User: How does a helical minibinder grip a patch of strands and loops where greasy side chains lie among charged ones? The target is a TfoX/Sxy family protein from Xanthomonadales, possibly a single domain of it.

Target: MATDLSFVEFISEQAALGARISHKKMFGEYAIYVDTKMVGLACDNSLFVKPAAMTSDLTAGFPVRAPYPGGKPHPVVDELLDEPDRLRQLLLATAACMPEPKLRAPKKTTKSKRSVSTTV

Starting binder: SSKAERLVRRAKRRQKEFEKYLEDPDEIAFARNAFSRYAEIIRNMPEGKLPSEEELDREIDRRMKNFLQ

Computed backbone of the complex, before any changes:
């Protein structure tokens, strides 16, 4: 099953974070970002927020399940879409738990690049 | 089918190239799941509906560019 763009747009509307919230799509599902940090996923028209020790009290009582087979269990916080202030609090707190993203660079990965760059 | 499996292998090569641009382990896991779903779609297509390798590459490239912009 996939996620509707309208669901993702609704997440953004309810969070009321303006340009601080964004999303990226891949093959019908969405990664959700706040302040450039991935905070969750929109999968199968449900909102999954990354678990963190610092946010455990904010996510207590919500169902926990994997967003896809083999994935890490995440709190499912669909009910917070009707509680914008709580949704925003959770998304901001989750982003604050995440490390700063690094520049996206494919260099120095372990594989064939080393072989190519050392050709004699 | 054997065409489907060749296309799945090609998609997995493109997935590995895509992962080089991703730093967050959860972003990498998201991408892996997305390509796994795409591979399953390919495996379940009737052979006459399977894309060419060029069509597969264009579709993957479009989605990768949209994600990385």
């Amino acid at each position: 099953m996939a996620t509707d763009l309208s669901f993702v747009e609704f997440i953004s509307e309810q969070a009321a974070l303006g340009a601080r919230i964004s999303h990226k799509k891949m093959f019908g599902e969405y990664a959700i970002y706040v302040d450039t940090k991935m905070v969750g996923l929109a999968c199968d028209n449900s909102l999954f927020v990354k678990p963190a020790a610092m946010t455990s009290d904010l996510t207590a009582g919500f169902p926990v399940r994997a967003p896809y087979p083999g994935g890490k269990p995440h709190p499912v916080v669909d009910e917070l879409l009707d509680e914008p202030d709580r949704l925003r609090q959770l998304l901001l707190a989750t982003a604050a738990c995440m490390p700063e993203p690094k520049l996206r660079a494919p260099k120095k990965t372990t594989k064939s690049k080393r072989s190519v760059s050392t050709t004699v | 089918s054997s065409k489907a499996e060749r296309l799945v292998r090609r998609a997995k090569r493109r997935q590995k190239e895509f992962e080089k641009y991703l730093e967050d382990p959860d972003e990498i896991a998201f991408a892996r799941n997305a390509f796994s779903r795409y591979a399953e779609i390919i495996r379940n297509m009737p052979e006459g509906k399977l894309p060419s390798e060029e069509e597969l590459d264009r579709e993957i490239d479009r989605r990768m560019k949209n994600f990385l912009q």

Expert: It has to cover nonpolar surface while leaving the nearby charges with water or a partner. The structures and binding effects here are computed, not measured, and may be mistaken.

The starting binder lays its second helix across the site, with the first and third helices at the margins. It is our initial reference, the best design so far, on which each variant is built and against which it is judged.

User: What happens with M64R and L68F?

Expert: In the binder's third helix, M64 grazes target M26, and L68 has no lasting contact. The pair is strongly disfavored by the calculation, which finds no reliable binding mode. A charge beside the target methionine may be costly, but the two effects cannot be separated.

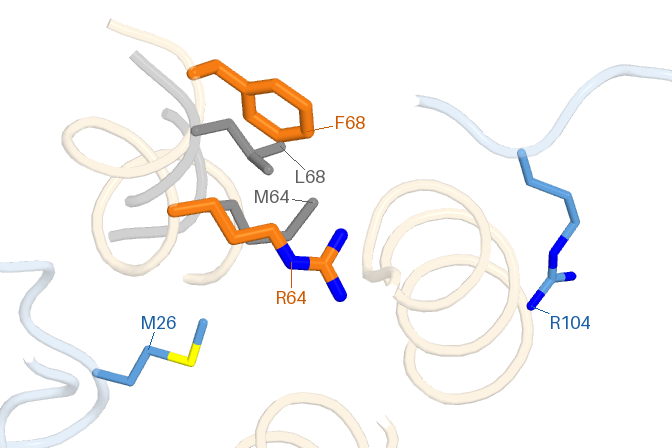
M64R and L68F near target M26 and R104, with old side chains gray, new ones orange and target residues blue. Each close-up shows one of several predicted models, with close polar atoms joined by dashes; the text goes by what most predictions agree on, which may be fewer bonds.

User: And R37A?

Expert: R37, in the second helix, lies against target E29, forms a salt bridge with it and hydrogen-bonds to the backbone of target M1. Alanine is predicted to impair binding severely. No dependable pose remains, suggesting that these polar links help position the helix.

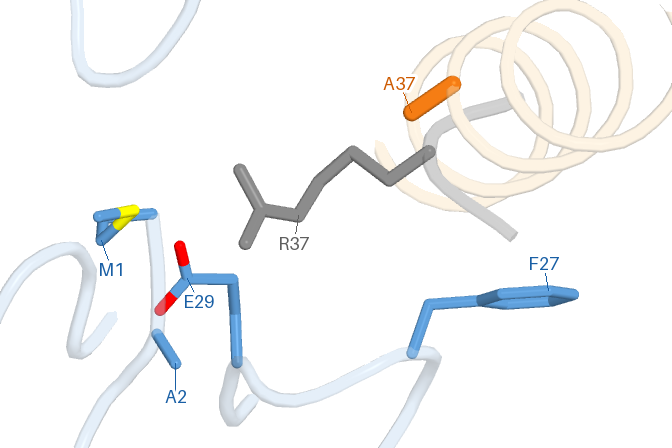
R37A with target M1, F27 and E29.

User: How about Y21Q, D24F and R63F together?

Expert: First-helix Y21 rests on target P106, loop residue D24 pairs with target K50, and third-helix R63 leans on target F27. This variant underperforms badly in silico, and its placement is uncertain. Phenylalanine cannot keep the aspartate's salt bridge, though any of the three replacements could be responsible.

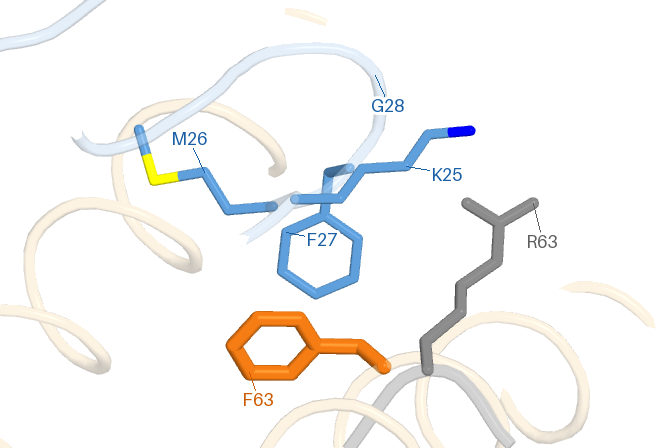
R63F beside target K25, M26, F27 and G28.

User: What does Y21M do?

Expert: It replaces the ring resting on target P106, and predicted binding is essentially unchanged. Methionine finds no steady partner, while D24 loses its bridge to target K50 and E27 its contact with target M38. These contacts seem dispensable here. The reference keeps Y21.

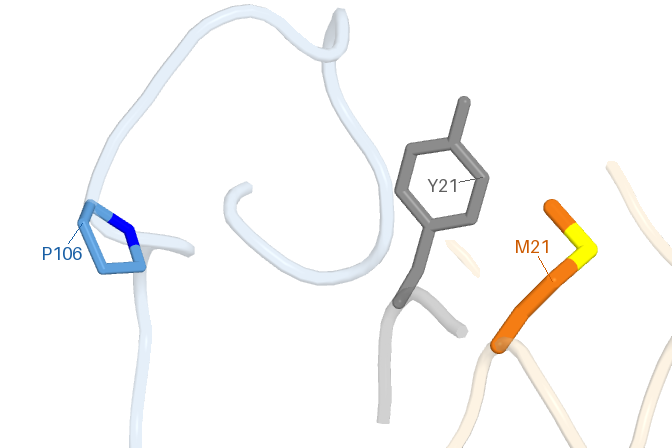
Y21M and target P106.

User: What about F18N, K20V and Y21R?

Expert: All sit in the first helix, where F18 touches target M26, K20 has no regular partner and Y21 meets target P106. By the model, the variant is far less likely to bind. It has no trustworthy pose, perhaps in part because small, polar asparagine covers the methionine poorly.

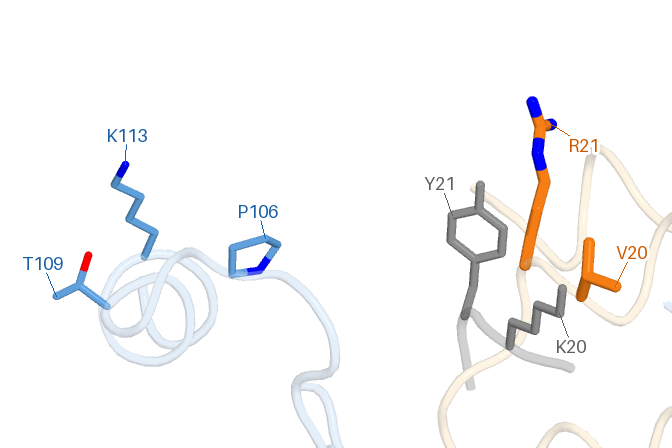
K20V and Y21R with target P106, T109 and K113.

User: Suppose the replacements are E23R, F30H and F35Y.

Expert: Loop residue E23 brushes target K102. In the second helix, F30 nestles among target M26, E29, Y30, A31 and L41, and F35 meets target F27. The combination is computed to be highly unfavorable, with no clear docking. Both rings become more polar against largely nonpolar partners, a plausible but unisolated cause.

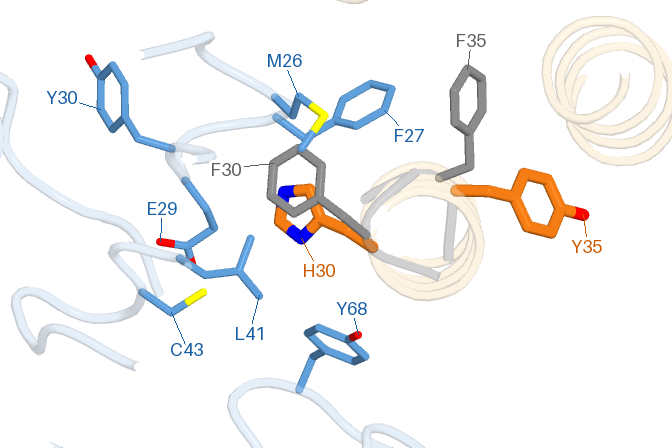
F30H and F35Y with target M26, F27, E29, Y30 and L41.

User: And F30I with Y38W?

Expert: F30 occupies that same patch on the strands, while Y38, farther along the helix, contacts target F27. The calculation disfavors the pair. The binder shifts: I30 touches target M26, L41 and Y68 but not E29, Y30 or A31, and W38 stays on target F27. D26 gains a hydrogen bond to target H74, but F18 and A34 leave target M26. Branched isoleucine may fit less well than a flat ring, although the bulkier tryptophan could contribute.

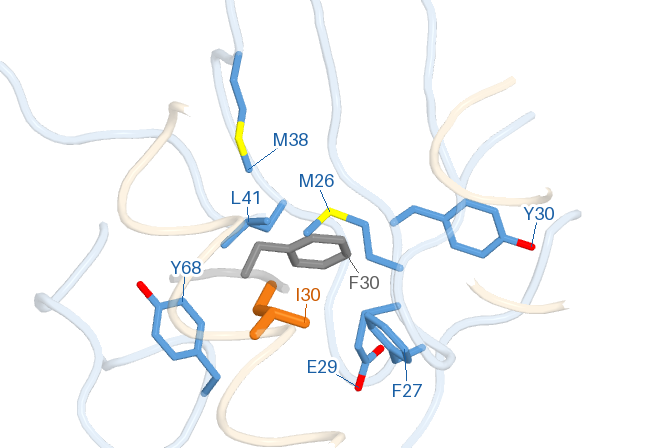
F30I among target M26, E29, Y30, L41 and Y68.

User: What comes of D26A?

Expert: D26, early in the second helix, touches target M38 and K50 and forms a salt bridge with the lysine. The variant underperforms in silico. Alanine still touches both, but the bridge is gone and the pose moves, so the charge probably helps hold the helix in register.

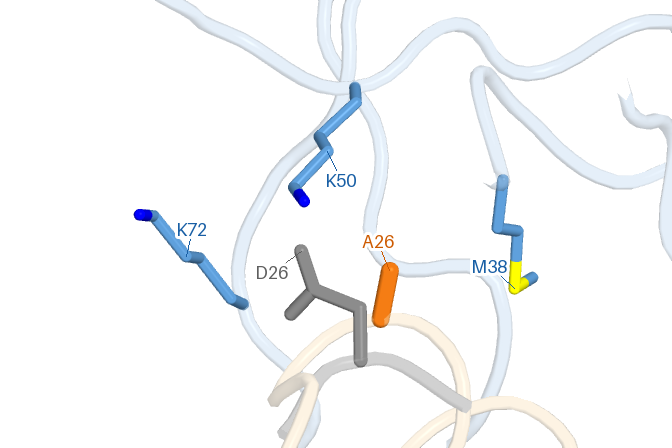
D26A with target M38, K50 and K72.

User: How do Y21M and F30H fare together?

Expert: Y21 contacts target P106, and F30 covers the patch around target A31 and L41. The pair is predicted to impair binding greatly, leaving no credible pose. Since Y21M alone is neutral, histidine is the likely cause: an aromatic ring apparently does not suffice if it is small and polar.

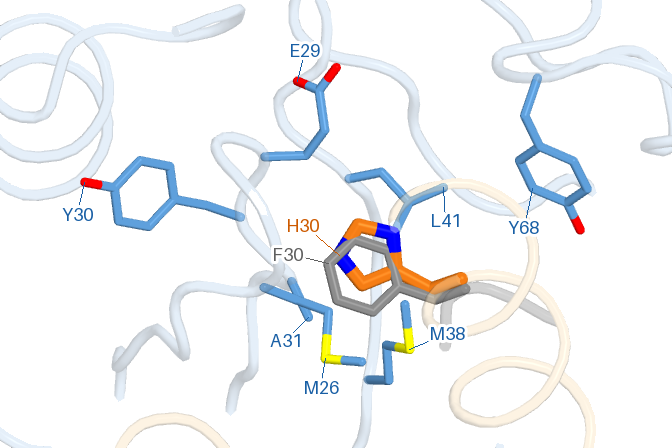
F30H among target M26, E29, Y30, A31 and L41.

User: What about F18M?

Expert: F18 lies against target M26. The replacement is neither favored nor disfavored by the calculation. Methionine keeps that contact, and R37 gains a hydrogen bond to the backbone of target F27. A flexible hydrophobic side chain seems adequate here, but the reference stays as it is.

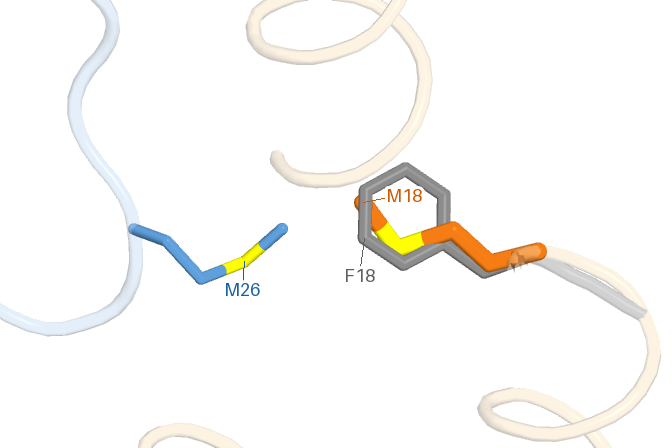
F18M beside target M26, with the old binder laid onto the new pose.

User: And K20E, Y21K and R37K?

Expert: K20 has no stable contact, Y21 meets target P106, and R37 links target E29 with the target's M1 backbone. This variant is less likely to bind, by the model. Neither E20 nor K21 engages steadily. K37 bridges to target E29 and D44 but lacks the backbone hydrogen bond, so lysine may only partly replace arginine, though the other replacements cloud that reading.

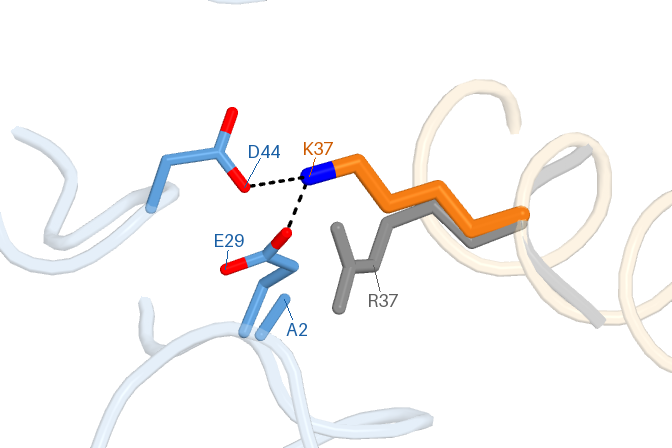
R37K with target A2, E29 and D44, with the old binder overlaid on the new pose.

User: What follows from R37N and F67D?

Expert: R37 pairs with target E29, and third-helix F67 lies across target K24 and M26. The result is computed to be very unfavorable, with no settled arrangement. Losing a salt bridge and putting a carboxylate beside methionine could each do harm.

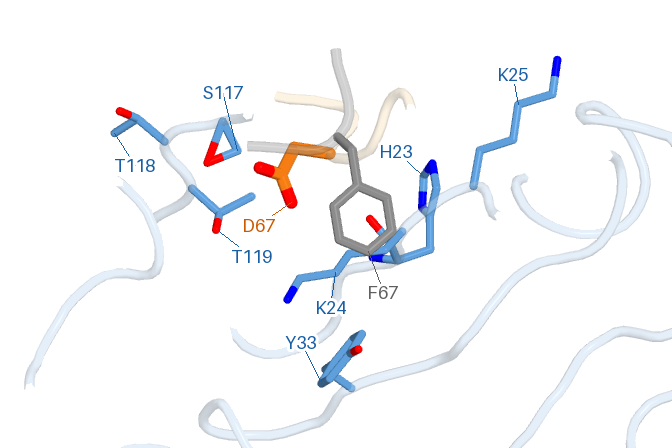
F67D near target H23, K24, K25 and Y33.

User: How about K20R, E27Y and R37Q?

Expert: K20 lacks a steady partner, second-helix E27 hydrogen-bonds to target Y33 and touches target M38, and R37 pairs with target E29. In silico, the variant underperforms by a wide margin and cannot be placed reliably. Tyrosine's role is unclear, but the result matches the other variants that remove the charge at position 37.

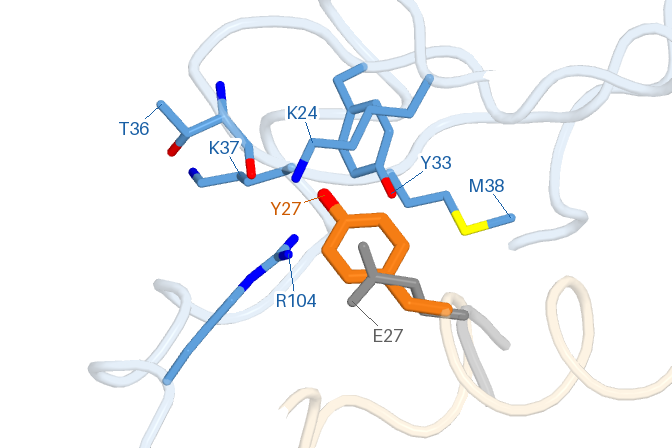
E27Y near target K24, Y33 and M38, with the variant laid onto the earlier design's pose.

User: What about Y21M, R63M and L68M?

Expert: Y21 touches target P106, R63 touches target F27, and L68 has no consistent contact. The calculation favors this variant, so all three replacements enter the reference. M63 covers both target M26 and F27, while M21 and M68 hold nothing steadily. F30 gains target M38 and binder A31 gains target M26, although the D24 bridge to target K50 lapses. Closer packing around M63 may explain the gain, but it is not tested alone.

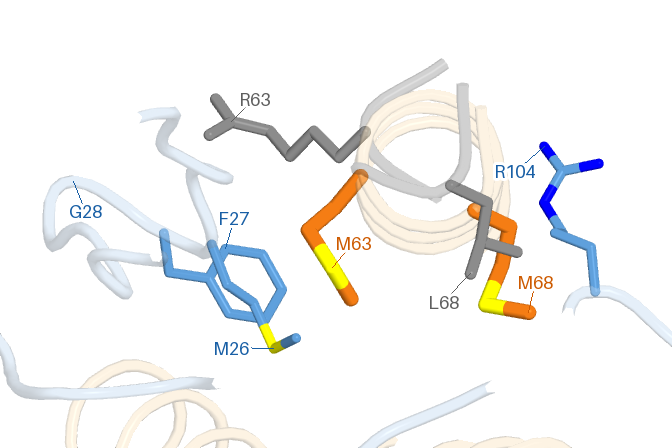
R63M and L68M with target M26, F27, G28 and R104.

User: What does A34R do?

Expert: A34, in the middle of the second helix, sits against target M26 and F27. Arginine is predicted to improve binding greatly and is carried forward. It keeps both contacts, reaches target E29 and hydrogen-bonds to the backbone of target M26 and F27. Its long stem probably preserves packing while its guanidinium satisfies backbone carbonyls, which a methyl group cannot do. Elsewhere, D24 and D26 gain bridges to target K50 and K72, respectively, E27 loses one to target K24, and R37 stops lying against target E29.

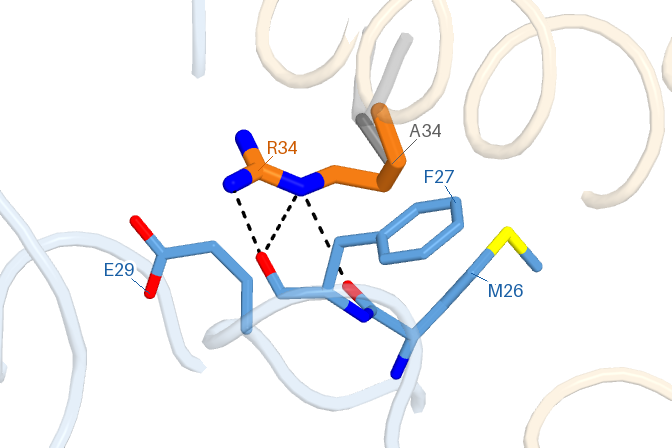
A34R with target M26, F27 and E29.

User: And M63E with M64I?

Expert: M63 covers target M26 and F27, while M64 now has no steady contact. The variant outperforms the reference in silico and takes its place. E63 stays against target F27 and hydrogen-bonds to its backbone, while I64 only skims target M26. E27 regains its bridge to target K24 and F35 reaches target M26, but the two bridges just gained by D24 and D26 disappear. Glutamate may complement R34 by accepting a hydrogen bond from the same stretch of backbone, though the credit belongs to the pair.

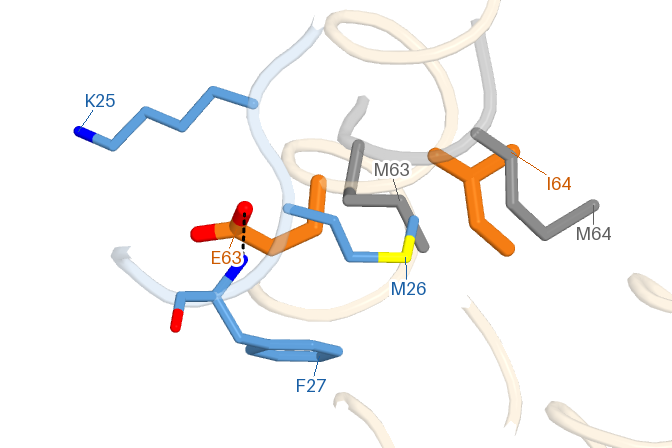
M63E and M64I beside target K25, M26 and F27.

User: How does E59N fare?

Expert: E59, in the third helix, makes only glancing contact with target F27. By the model, the variant is about as likely to bind as the reference, which is retained. Asparagine is equally peripheral, and E27 loses contact with target M38. The charge at position 59 seems to matter little.

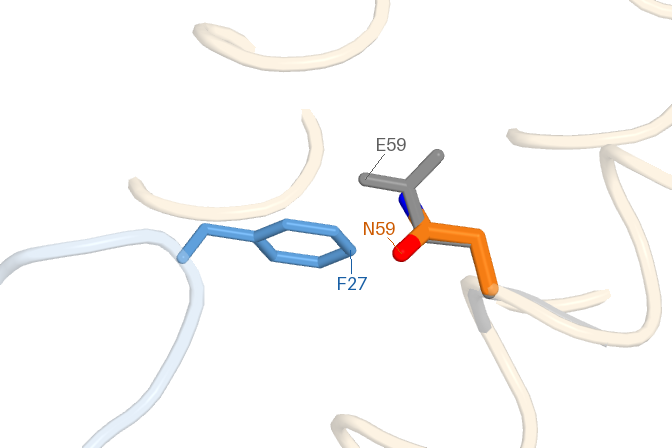
E59N near target F27, with the old binder superimposed on the new pose.

User: What happens with A29G and N33P?

Expert: In the second helix, A29 brushes target Y68 and N33 rests against it. The pair is heavily disfavored by the calculation. G29 still grazes the tyrosine, but P33 has no lasting contact and the binder shifts. D26 gains a hydrogen bond to target Y68, while F18 leaves target M26 and F30 leaves target Y30. Glycine and proline both tend to destabilize helices, so the main binding helix may be distorted.

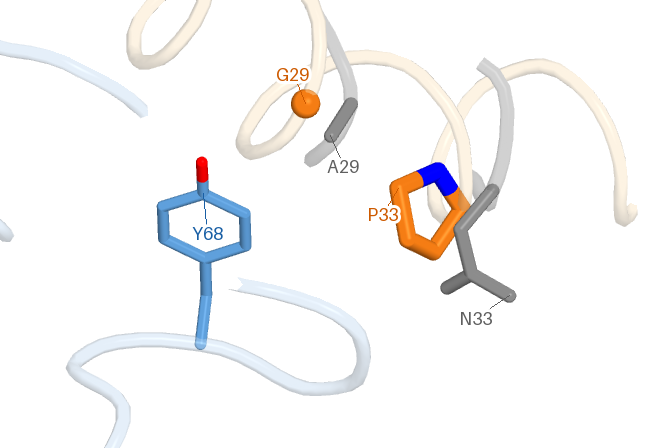
A29G and N33P beside target Y68, with the old binder laid onto the new pose.

User: Which design comes out best, and what does this target want?

Expert: The best carries Y21M, A34R, R63E, M64I and L68M relative to the start. It is far more likely to bind, by the model, and its interface is predicted with confidence.

Final binder: SSKAERLVRRAKRRQKEFEKMLEDPDEIAFARNRFSRYAEIIRNMPEGKLPSEEELDREIDREIKNFMQ

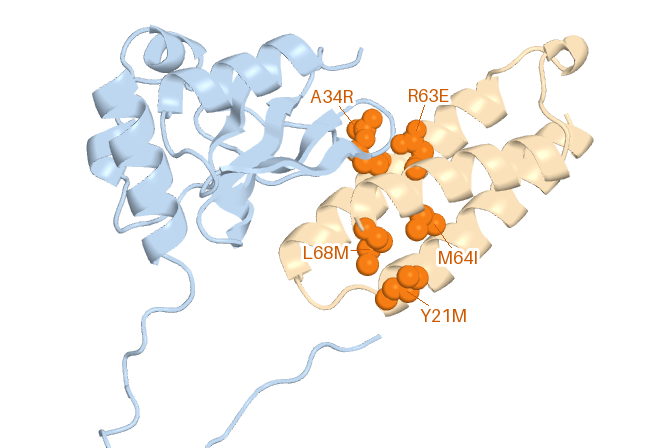
The whole final complex, with the target pale blue, the binder pale orange and side chains that differ from the start as orange spheres.

The predictions favor an intact second helix that sets a nonpolar ring, F30, on the strands around target A31 and L41. Binder F18, F35, Y38 and F67 surround target M26 and F27, with methionine tolerated at position 18. The backbone of those two target residues offers hydrogen bonds as well: R34 supplies them in the clearest single gain, and E63 adds another as part of a favored pair.

At the edge, the favored design pairs D26 with target K50 and E27 with target K24 and Y33. Arginine is preferred at position 37 in the starting design, although it is not among the final design's main contacts. Positions 21 and 59 appear more forgiving.

The predictions argue against histidine at position 30 and against stripping the charge from 26 or 37. Less directly, since the evidence comes from combined replacements, they discourage isoleucine at 30, small polar side chains at 18 or 67, and glycine or proline within the second helix.